The target was an HTH cro/C1-type domain-containing protein from Lacticaseibacillus, possibly a single domain of it.

Target sequence: MIYLLVWLKDKREAMGKTQKEIAEMAGLNRVAYNQYENGVRHPNVAAAKKIGKAMDFDWTLFFADEGNTSTPSRKQVVKEA

Starting nanobody, numbered sequentially along the chain: QVQLVESGGGLVQAGGSLRLSCAASGRISDKTNMGWFRQAPGKEREIVGAIFPLIKFNYYADSVRGRVTISRDYAQNTVYLQMNSLKPEDTAVYYCAATLSRSPTYSYISEGYDYWGQGTQVTVSS

All structures and outcomes described here were computed from predictions of the binding interface, and none was measured.

## Variant 1: position 31

Swapping the binder's lysine 31 to threonine was predicted to be tolerated, scoring level with the starting design, which remained the reference. Neither side chain at this CDR1 position kept a stable contact with the target, so the lost charge probably had no partner there.

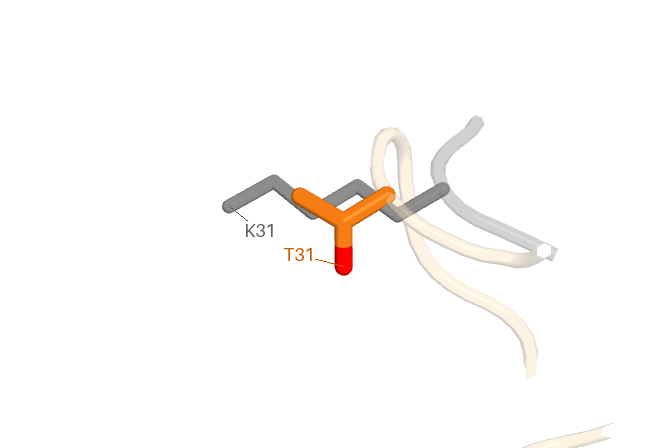
Lysine 31 to threonine, with the old side chain in gray and the new in orange; target residues, blue in these close-ups, are too distant to appear. Here and below, any dashes link polar atoms that lie close in one sampled model; the discussion ignores those that don't recur across predictions.

## Variant 2: positions 57 and 108

Phenylalanine 57 to tryptophan in CDR2, together with tyrosine 108 to phenylalanine in CDR3, scored far below the reference. The binder's Phe57 had rested against target Asp10 and Ala14, while Tyr108 lay against target Val6, Trp7 and Asp10 and hydrogen-bonded to Asp10. The variant could not be placed reliably on the target. The larger ring, the missing hydroxyl or both may have been responsible.

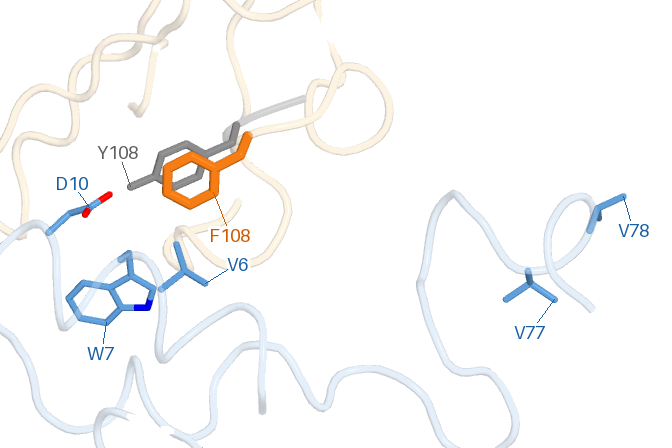
Tyrosine 108 to phenylalanine, with target Val6, Trp7, Asp10, Val77 and Val78.

## Variant 3: position 55

Isoleucine 55 to valine, in CDR2, gave an equivalent predicted binder, and the reference was unchanged. Valine kept the contact with target Trp7 and the backbone hydrogen bond to target Lys11, but traded packing against target Phe57 for packing against Lys11. Nearby, the binder's Lys56 and Phe57 also engaged Lys11, and in CDR3 Thr105 reached target Tyr3. These gains may have offset the shorter side chain.

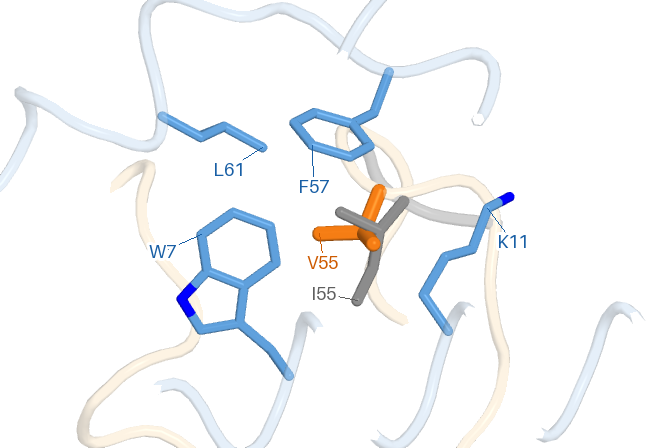
Isoleucine 55 to valine, with target Trp7, Lys11, Phe57 and Leu61.

## Variant 4: position 54

Leucine 54 to isoleucine, also in CDR2, was predicted to be severely damaging. Both isomers lay against target Leu61, so the contacts did not explain the drop. Branching closer to the backbone may have suited the loop poorly.

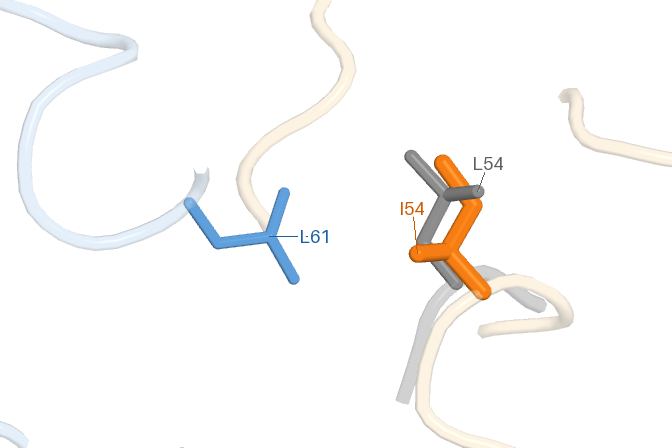
Leucine 54 to isoleucine, with target Leu61.

## Variant 5: position 55

Isoleucine 55 to leucine scored above the reference and was carried forward. Leucine retained the packing against target Trp7 and Phe57 and the backbone hydrogen bond to Lys11, and also settled against Lys11 and Leu61. Its shape seemed to cover this largely hydrophobic patch more fully than isoleucine or valine.

The neighbouring binder residues adjusted too. Leu54 gained packing and a backbone-to-backbone hydrogen bond with target Asp58, and Lys56 gained a backbone hydrogen bond to target Lys11. In CDR3, Arg102 gave up its salt bridge to Asp58 and its packing against Leu61.

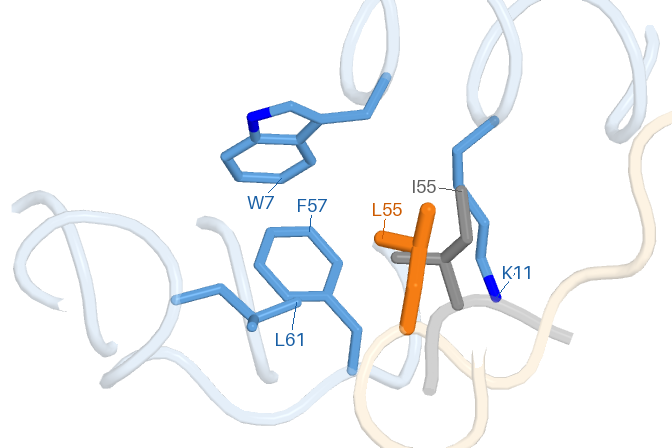
Isoleucine 55 to leucine, with target Trp7, Lys11, Phe57 and Leu61.

## Variant 6: positions 54 and 55

Combining leucine 54 to alanine with leucine 55 to lysine produced a much poorer predicted binder. The leucines had jointly covered target Trp7, Lys11, Phe57, Asp58 and Leu61, and without them no dependable binding orientation emerged. Alanine removed nonpolar bulk, while lysine would have brought a positive charge into a hydrophobic site beside Lys11. Either could have disrupted the fit.

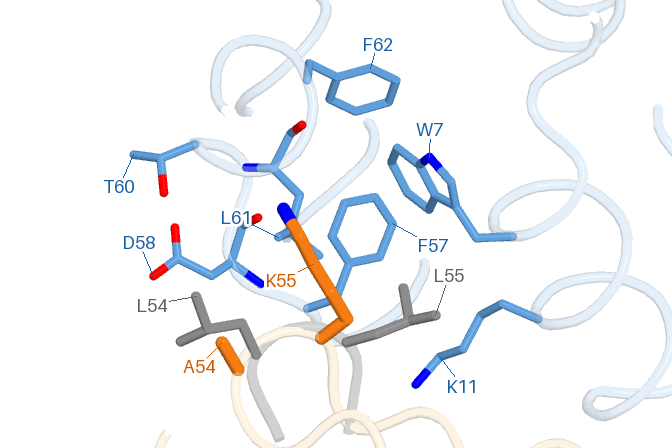
Leucine 54 to alanine and leucine 55 to lysine, overlaid on the reference pose, with target residues including Trp7, Lys11, Phe57, Asp58 and Leu61.

## Variant 7: position 54

With leucine 54 to histidine, the design scored below the reference. Histidine preserved the backbone hydrogen bond to target Asp58 and the contact with target Leu61, but no longer packed against Asp58. The binder's Arg102 recovered its salt bridge to Asp58, which apparently did not compensate for a ring fitting less well than leucine.

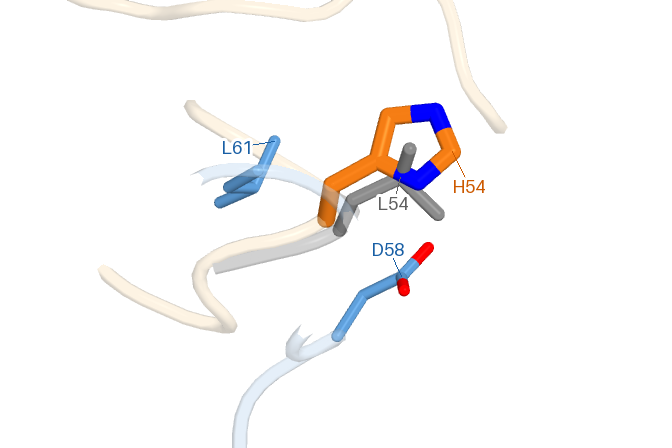
Leucine 54 to histidine, with target Asp58 and Leu61.

## Variant 8: position 114

Aspartate 114 to phenylalanine, in CDR3, was predicted to be neutral and was not retained. Aspartate had only grazed target Arg74, and phenylalanine found no lasting partner. The opposite charges had probably contributed little.

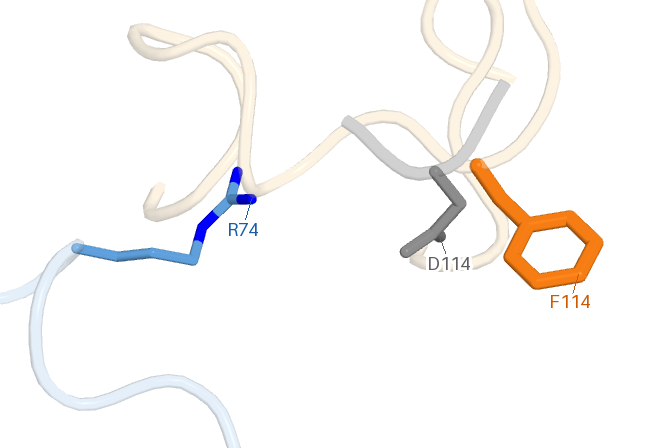
Aspartate 114 to phenylalanine, with target Arg74.

## Variant 9: positions 59 and 108

Tyrosine 59 to leucine in CDR2, paired with tyrosine 108 to leucine, scored far below the reference. The binder shifted on the target. Leu59 lay more firmly against target Asp10 than Tyr59 had, but Leu108 only brushed Val6 and Asp10, losing the packing against target Trp7 and the hydrogen bond to Asp10. These losses were a plausible cause, although neither swap was tested alone.

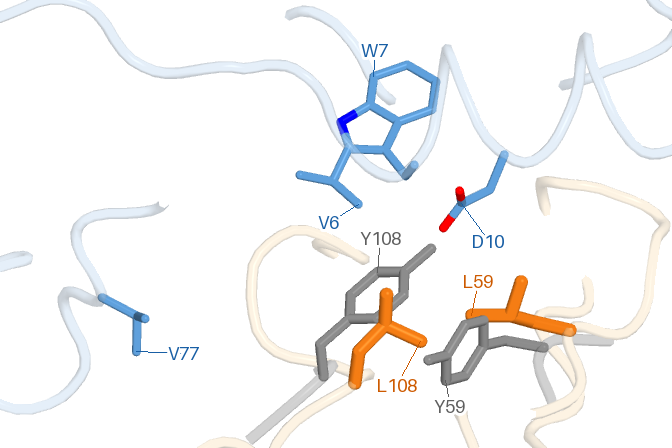
Tyrosines 59 and 108 to leucine, with target Val6, Trp7, Asp10 and Val77.

## Variant 10: positions 59 and 111

The variant carrying tyrosine 59 to asparagine and, in CDR3, glutamate 111 to tryptophan was a poorer predicted binder. Both original residues had made only marginal contact. Asn59 now hydrogen-bonded to target Asp10, and Trp111 lay against target Arg74 and Val77, but the binder's Thr105 lost its hydrogen bond to target Trp7. That loss may have outweighed the new contacts at the periphery.

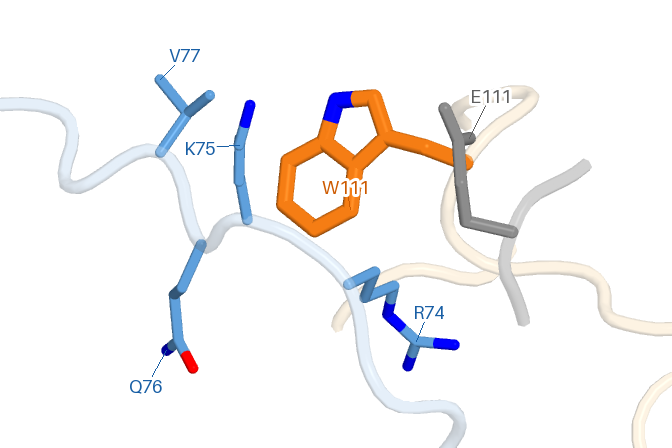
Glutamate 111 to tryptophan, with target Arg74, Lys75, Gln76 and Val77.

## Variant 11: positions 55 and 106

Leucine 55 to phenylalanine and, in CDR3, tyrosine 106 to leucine were together predicted to be tolerated, leaving the reference in place. Phe55 reproduced the leucine's contacts, suggesting that the hydrophobic patch had room for a ring. Tyr106 had rested against target Arg74, whereas Leu106 only skimmed Asp65, Asn68 and Arg74. The binder also lost, at no evident net cost, the contacts of Leu54 with target Asp58 through packing, Ser103 with Ala64, and Thr105 with Asp65 through a hydrogen bond.

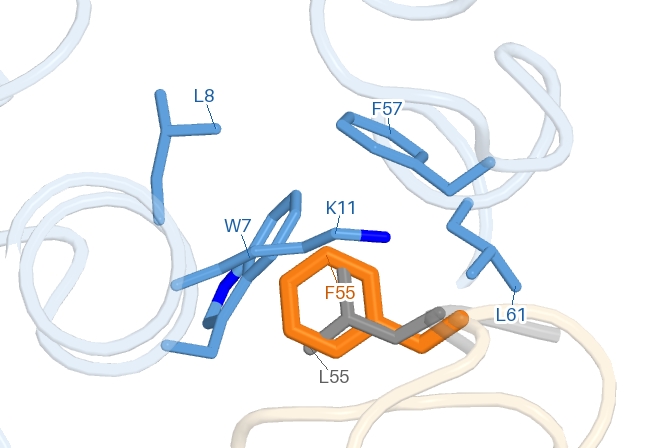
Leucine 55 to phenylalanine, with target Trp7, Leu8, Lys11, Phe57 and Leu61.

## Variant 12: positions 102 and 114

Arginine 102 to lysine with aspartate 114 to leucine scored on a par with the reference and was not kept. Arg102 by now made only glancing contact with target Thr60 and Leu61, and lysine similarly grazed Leu61. Leu114 lost the faint contact with target Arg74. Both CDR3 positions appeared peripheral.

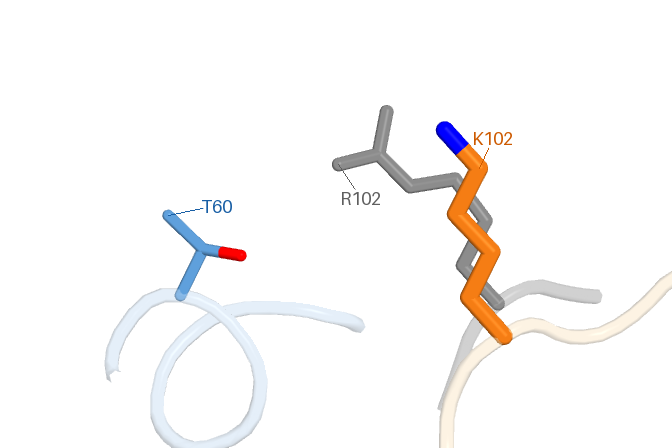
Arginine 102 to lysine, with target Thr60.

## Variant 13: positions 102 and 108

Arginine 102 to valine plus tyrosine 108 to isoleucine was predicted to be highly damaging. No trustworthy placement of the binder was obtained. Since Arg102 had contributed little direct contact, the loss of Tyr108 from target Val6, Trp7 and Asp10 was the likelier cause, though valine could also have altered the loop.

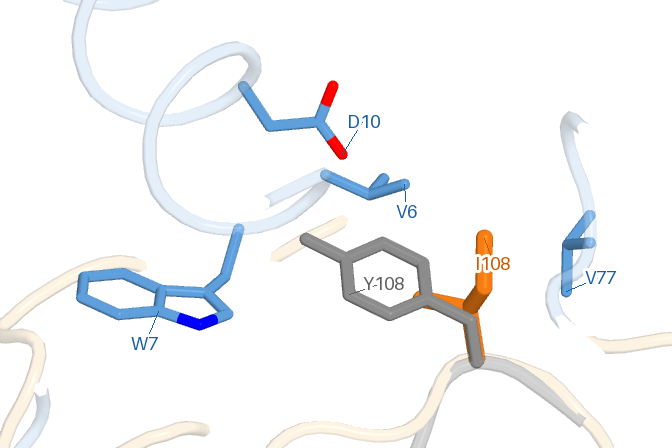
Tyrosine 108 to isoleucine, overlaid on the reference pose, with target Val6, Trp7, Asp10 and Val77.

## Variant 14: position 54

Leucine 54 to tyrosine yielded a poorer predicted binder. Like histidine, tyrosine kept the backbone hydrogen bond to target Asp58 and the contact with Leu61 while losing the packing against Asp58. Taken with the isoleucine result, this suggested a need for leucine's particular shape, beyond bulk or hydrophobicity.

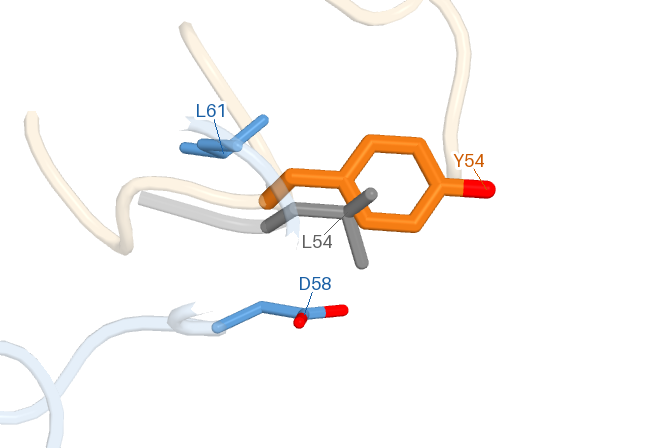
Leucine 54 to tyrosine, with target Asp58 and Leu61.

## Variant 15: position 57

Swapping the binder's phenylalanine 57 to histidine was predicted to be advantageous, and this variant became the reference. Phenylalanine had lain against target Asp10, Lys11 and Ala14. Histidine gave up Ala14, stayed against Asp10 and Lys11, and added a hydrogen bond to Asp10. A ring able to donate a hydrogen bond probably suited this charged stretch of helix better than a purely nonpolar one.

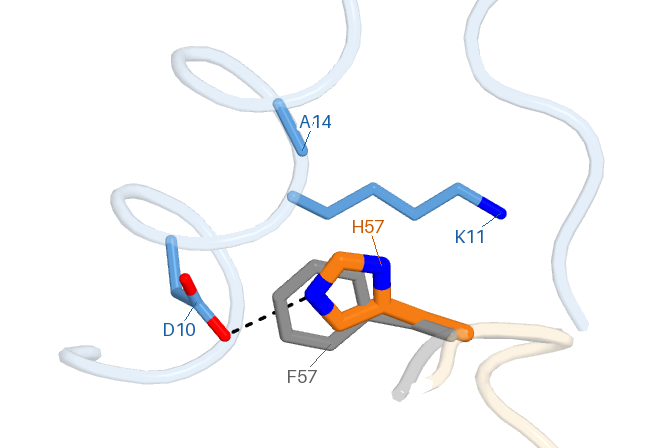
Phenylalanine 57 to histidine, with target Asp10, Lys11 and Ala14.

## Variant 16: positions 105 and 106

Threonine 105 to serine together with tyrosine 106 to arginine, both in CDR3, gave a better predicted binder, which replaced the reference. In the preceding design, Thr105 had only lightly touched target Trp7 and Asp65, whereas Ser105 hydrogen-bonded to Trp7. Neither residue at position 106 held a persistent contact. Dropping threonine's methyl group may have helped the hydroxyl approach Trp7, but the gain could not be assigned to either swap.

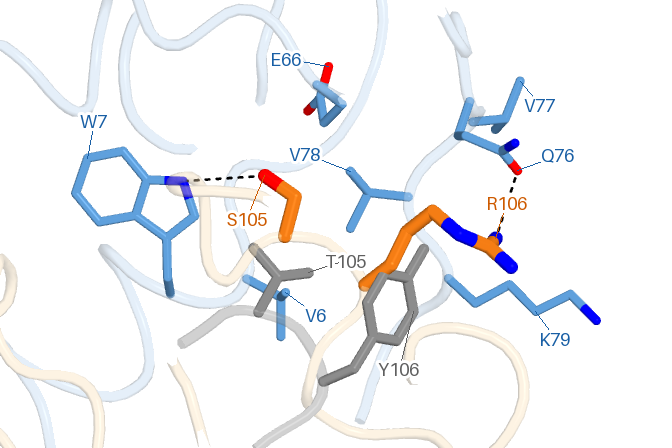
Threonine 105 to serine and tyrosine 106 to arginine, with target residues including Val6, Trp7, Glu66 and Val77.

## Variant 17: positions 59 and 103

Tyrosine 59 to histidine, combined with serine 103 to leucine in CDR3, scored below the reference. His59 kept the packing against target Asp10 that Tyr59 now made and added a hydrogen bond. Ser103 had skimmed target Trp7, Leu61 and Ala64, while Leu103 lay against Ala64 and Asp65. The binder also shifted, so the added contacts may have come at the expense of the overall fit.

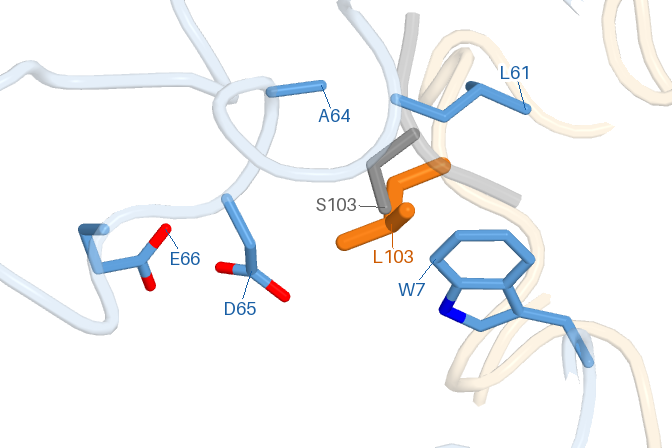
Serine 103 to leucine, with target Trp7, Leu61, Ala64, Asp65 and Glu66.

## Variant 18: positions 54 and 108

Leucine 54 to phenylalanine with tyrosine 108 to isoleucine was a far poorer predicted binder. Phe54 kept the backbone hydrogen bond to target Asp58 and the contact with Leu61, but not the packing against Asp58. Ile108 retained only target Val6, losing Trp7 and Asp10, including the hydrogen bond. The binder moved, its Arg65 forming a salt bridge with Asp10 and its Arg102 meeting Leu61, but these gains evidently fell short. Both swaps may have contributed to the decline.

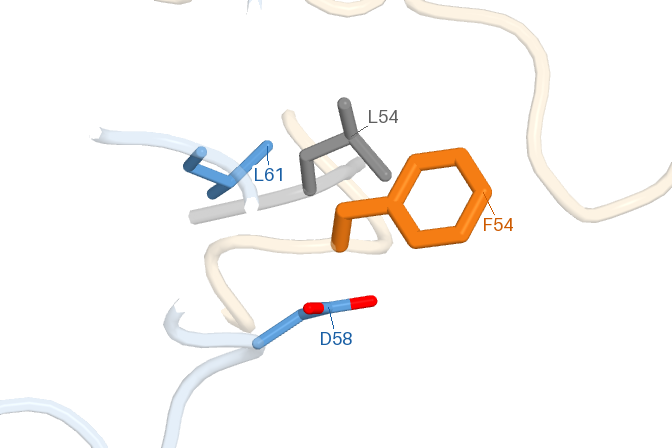
Leucine 54 to phenylalanine, with target Asp58 and Leu61.

## Final design and target preferences

The best design overall was variant 16, which carried isoleucine 55 to leucine, phenylalanine 57 to histidine, threonine 105 to serine and tyrosine 106 to arginine. It scored far above the starting nanobody, and its interface was predicted with confidence.

Final sequence: QVQLVESGGGLVQAGGSLRLSCAASGRISDKTNMGWFRQAPGKEREIVGAIFPLLKHNYYADSVRGRVTISRDYAQNTVYLQMNSLKPEDTAVYYCAATLSRSPSRSYISEGYDYWGQGTQVTVSS

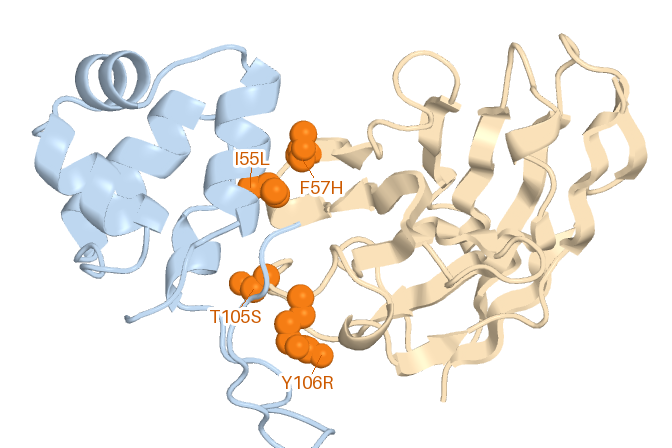
The final complex, with the target in pale blue, the binder in pale orange and the side chains that differ from the start as orange spheres.

The predictions favored hydrophobic CDR2 side chains over target Trp7, Phe57 and Leu61, with backbone hydrogen bonds to target Asp58 and Lys11. Binder position 54 preferred leucine to every alternative tried. Position 55 was more accommodating, with leucine ahead of isoleucine and valine, and phenylalanine tolerated in a paired swap. The binder's Lys56, never varied, formed a salt bridge with target Asp56.

Around target Asp10, the predictions favored rings that could both pack and hydrogen-bond: histidine at binder position 57 and tyrosine at 108, with Tyr59 alongside. Target Trp7 was further enclosed by the binder's Pro104 and a small hydroxyl-bearing side chain at 105, where serine was adopted together with Arg106.

Swaps to avoid, on these predictions, were isoleucine or rings at position 54, joint removal of Leu54 and Leu55, and replacement of Tyr108, although that tyrosine was only ever changed with another residue. The swaps tried at positions 31 and 114 offered no predicted gain, and paired swaps that added bulk at 103 or 111 scored lower despite making new contacts.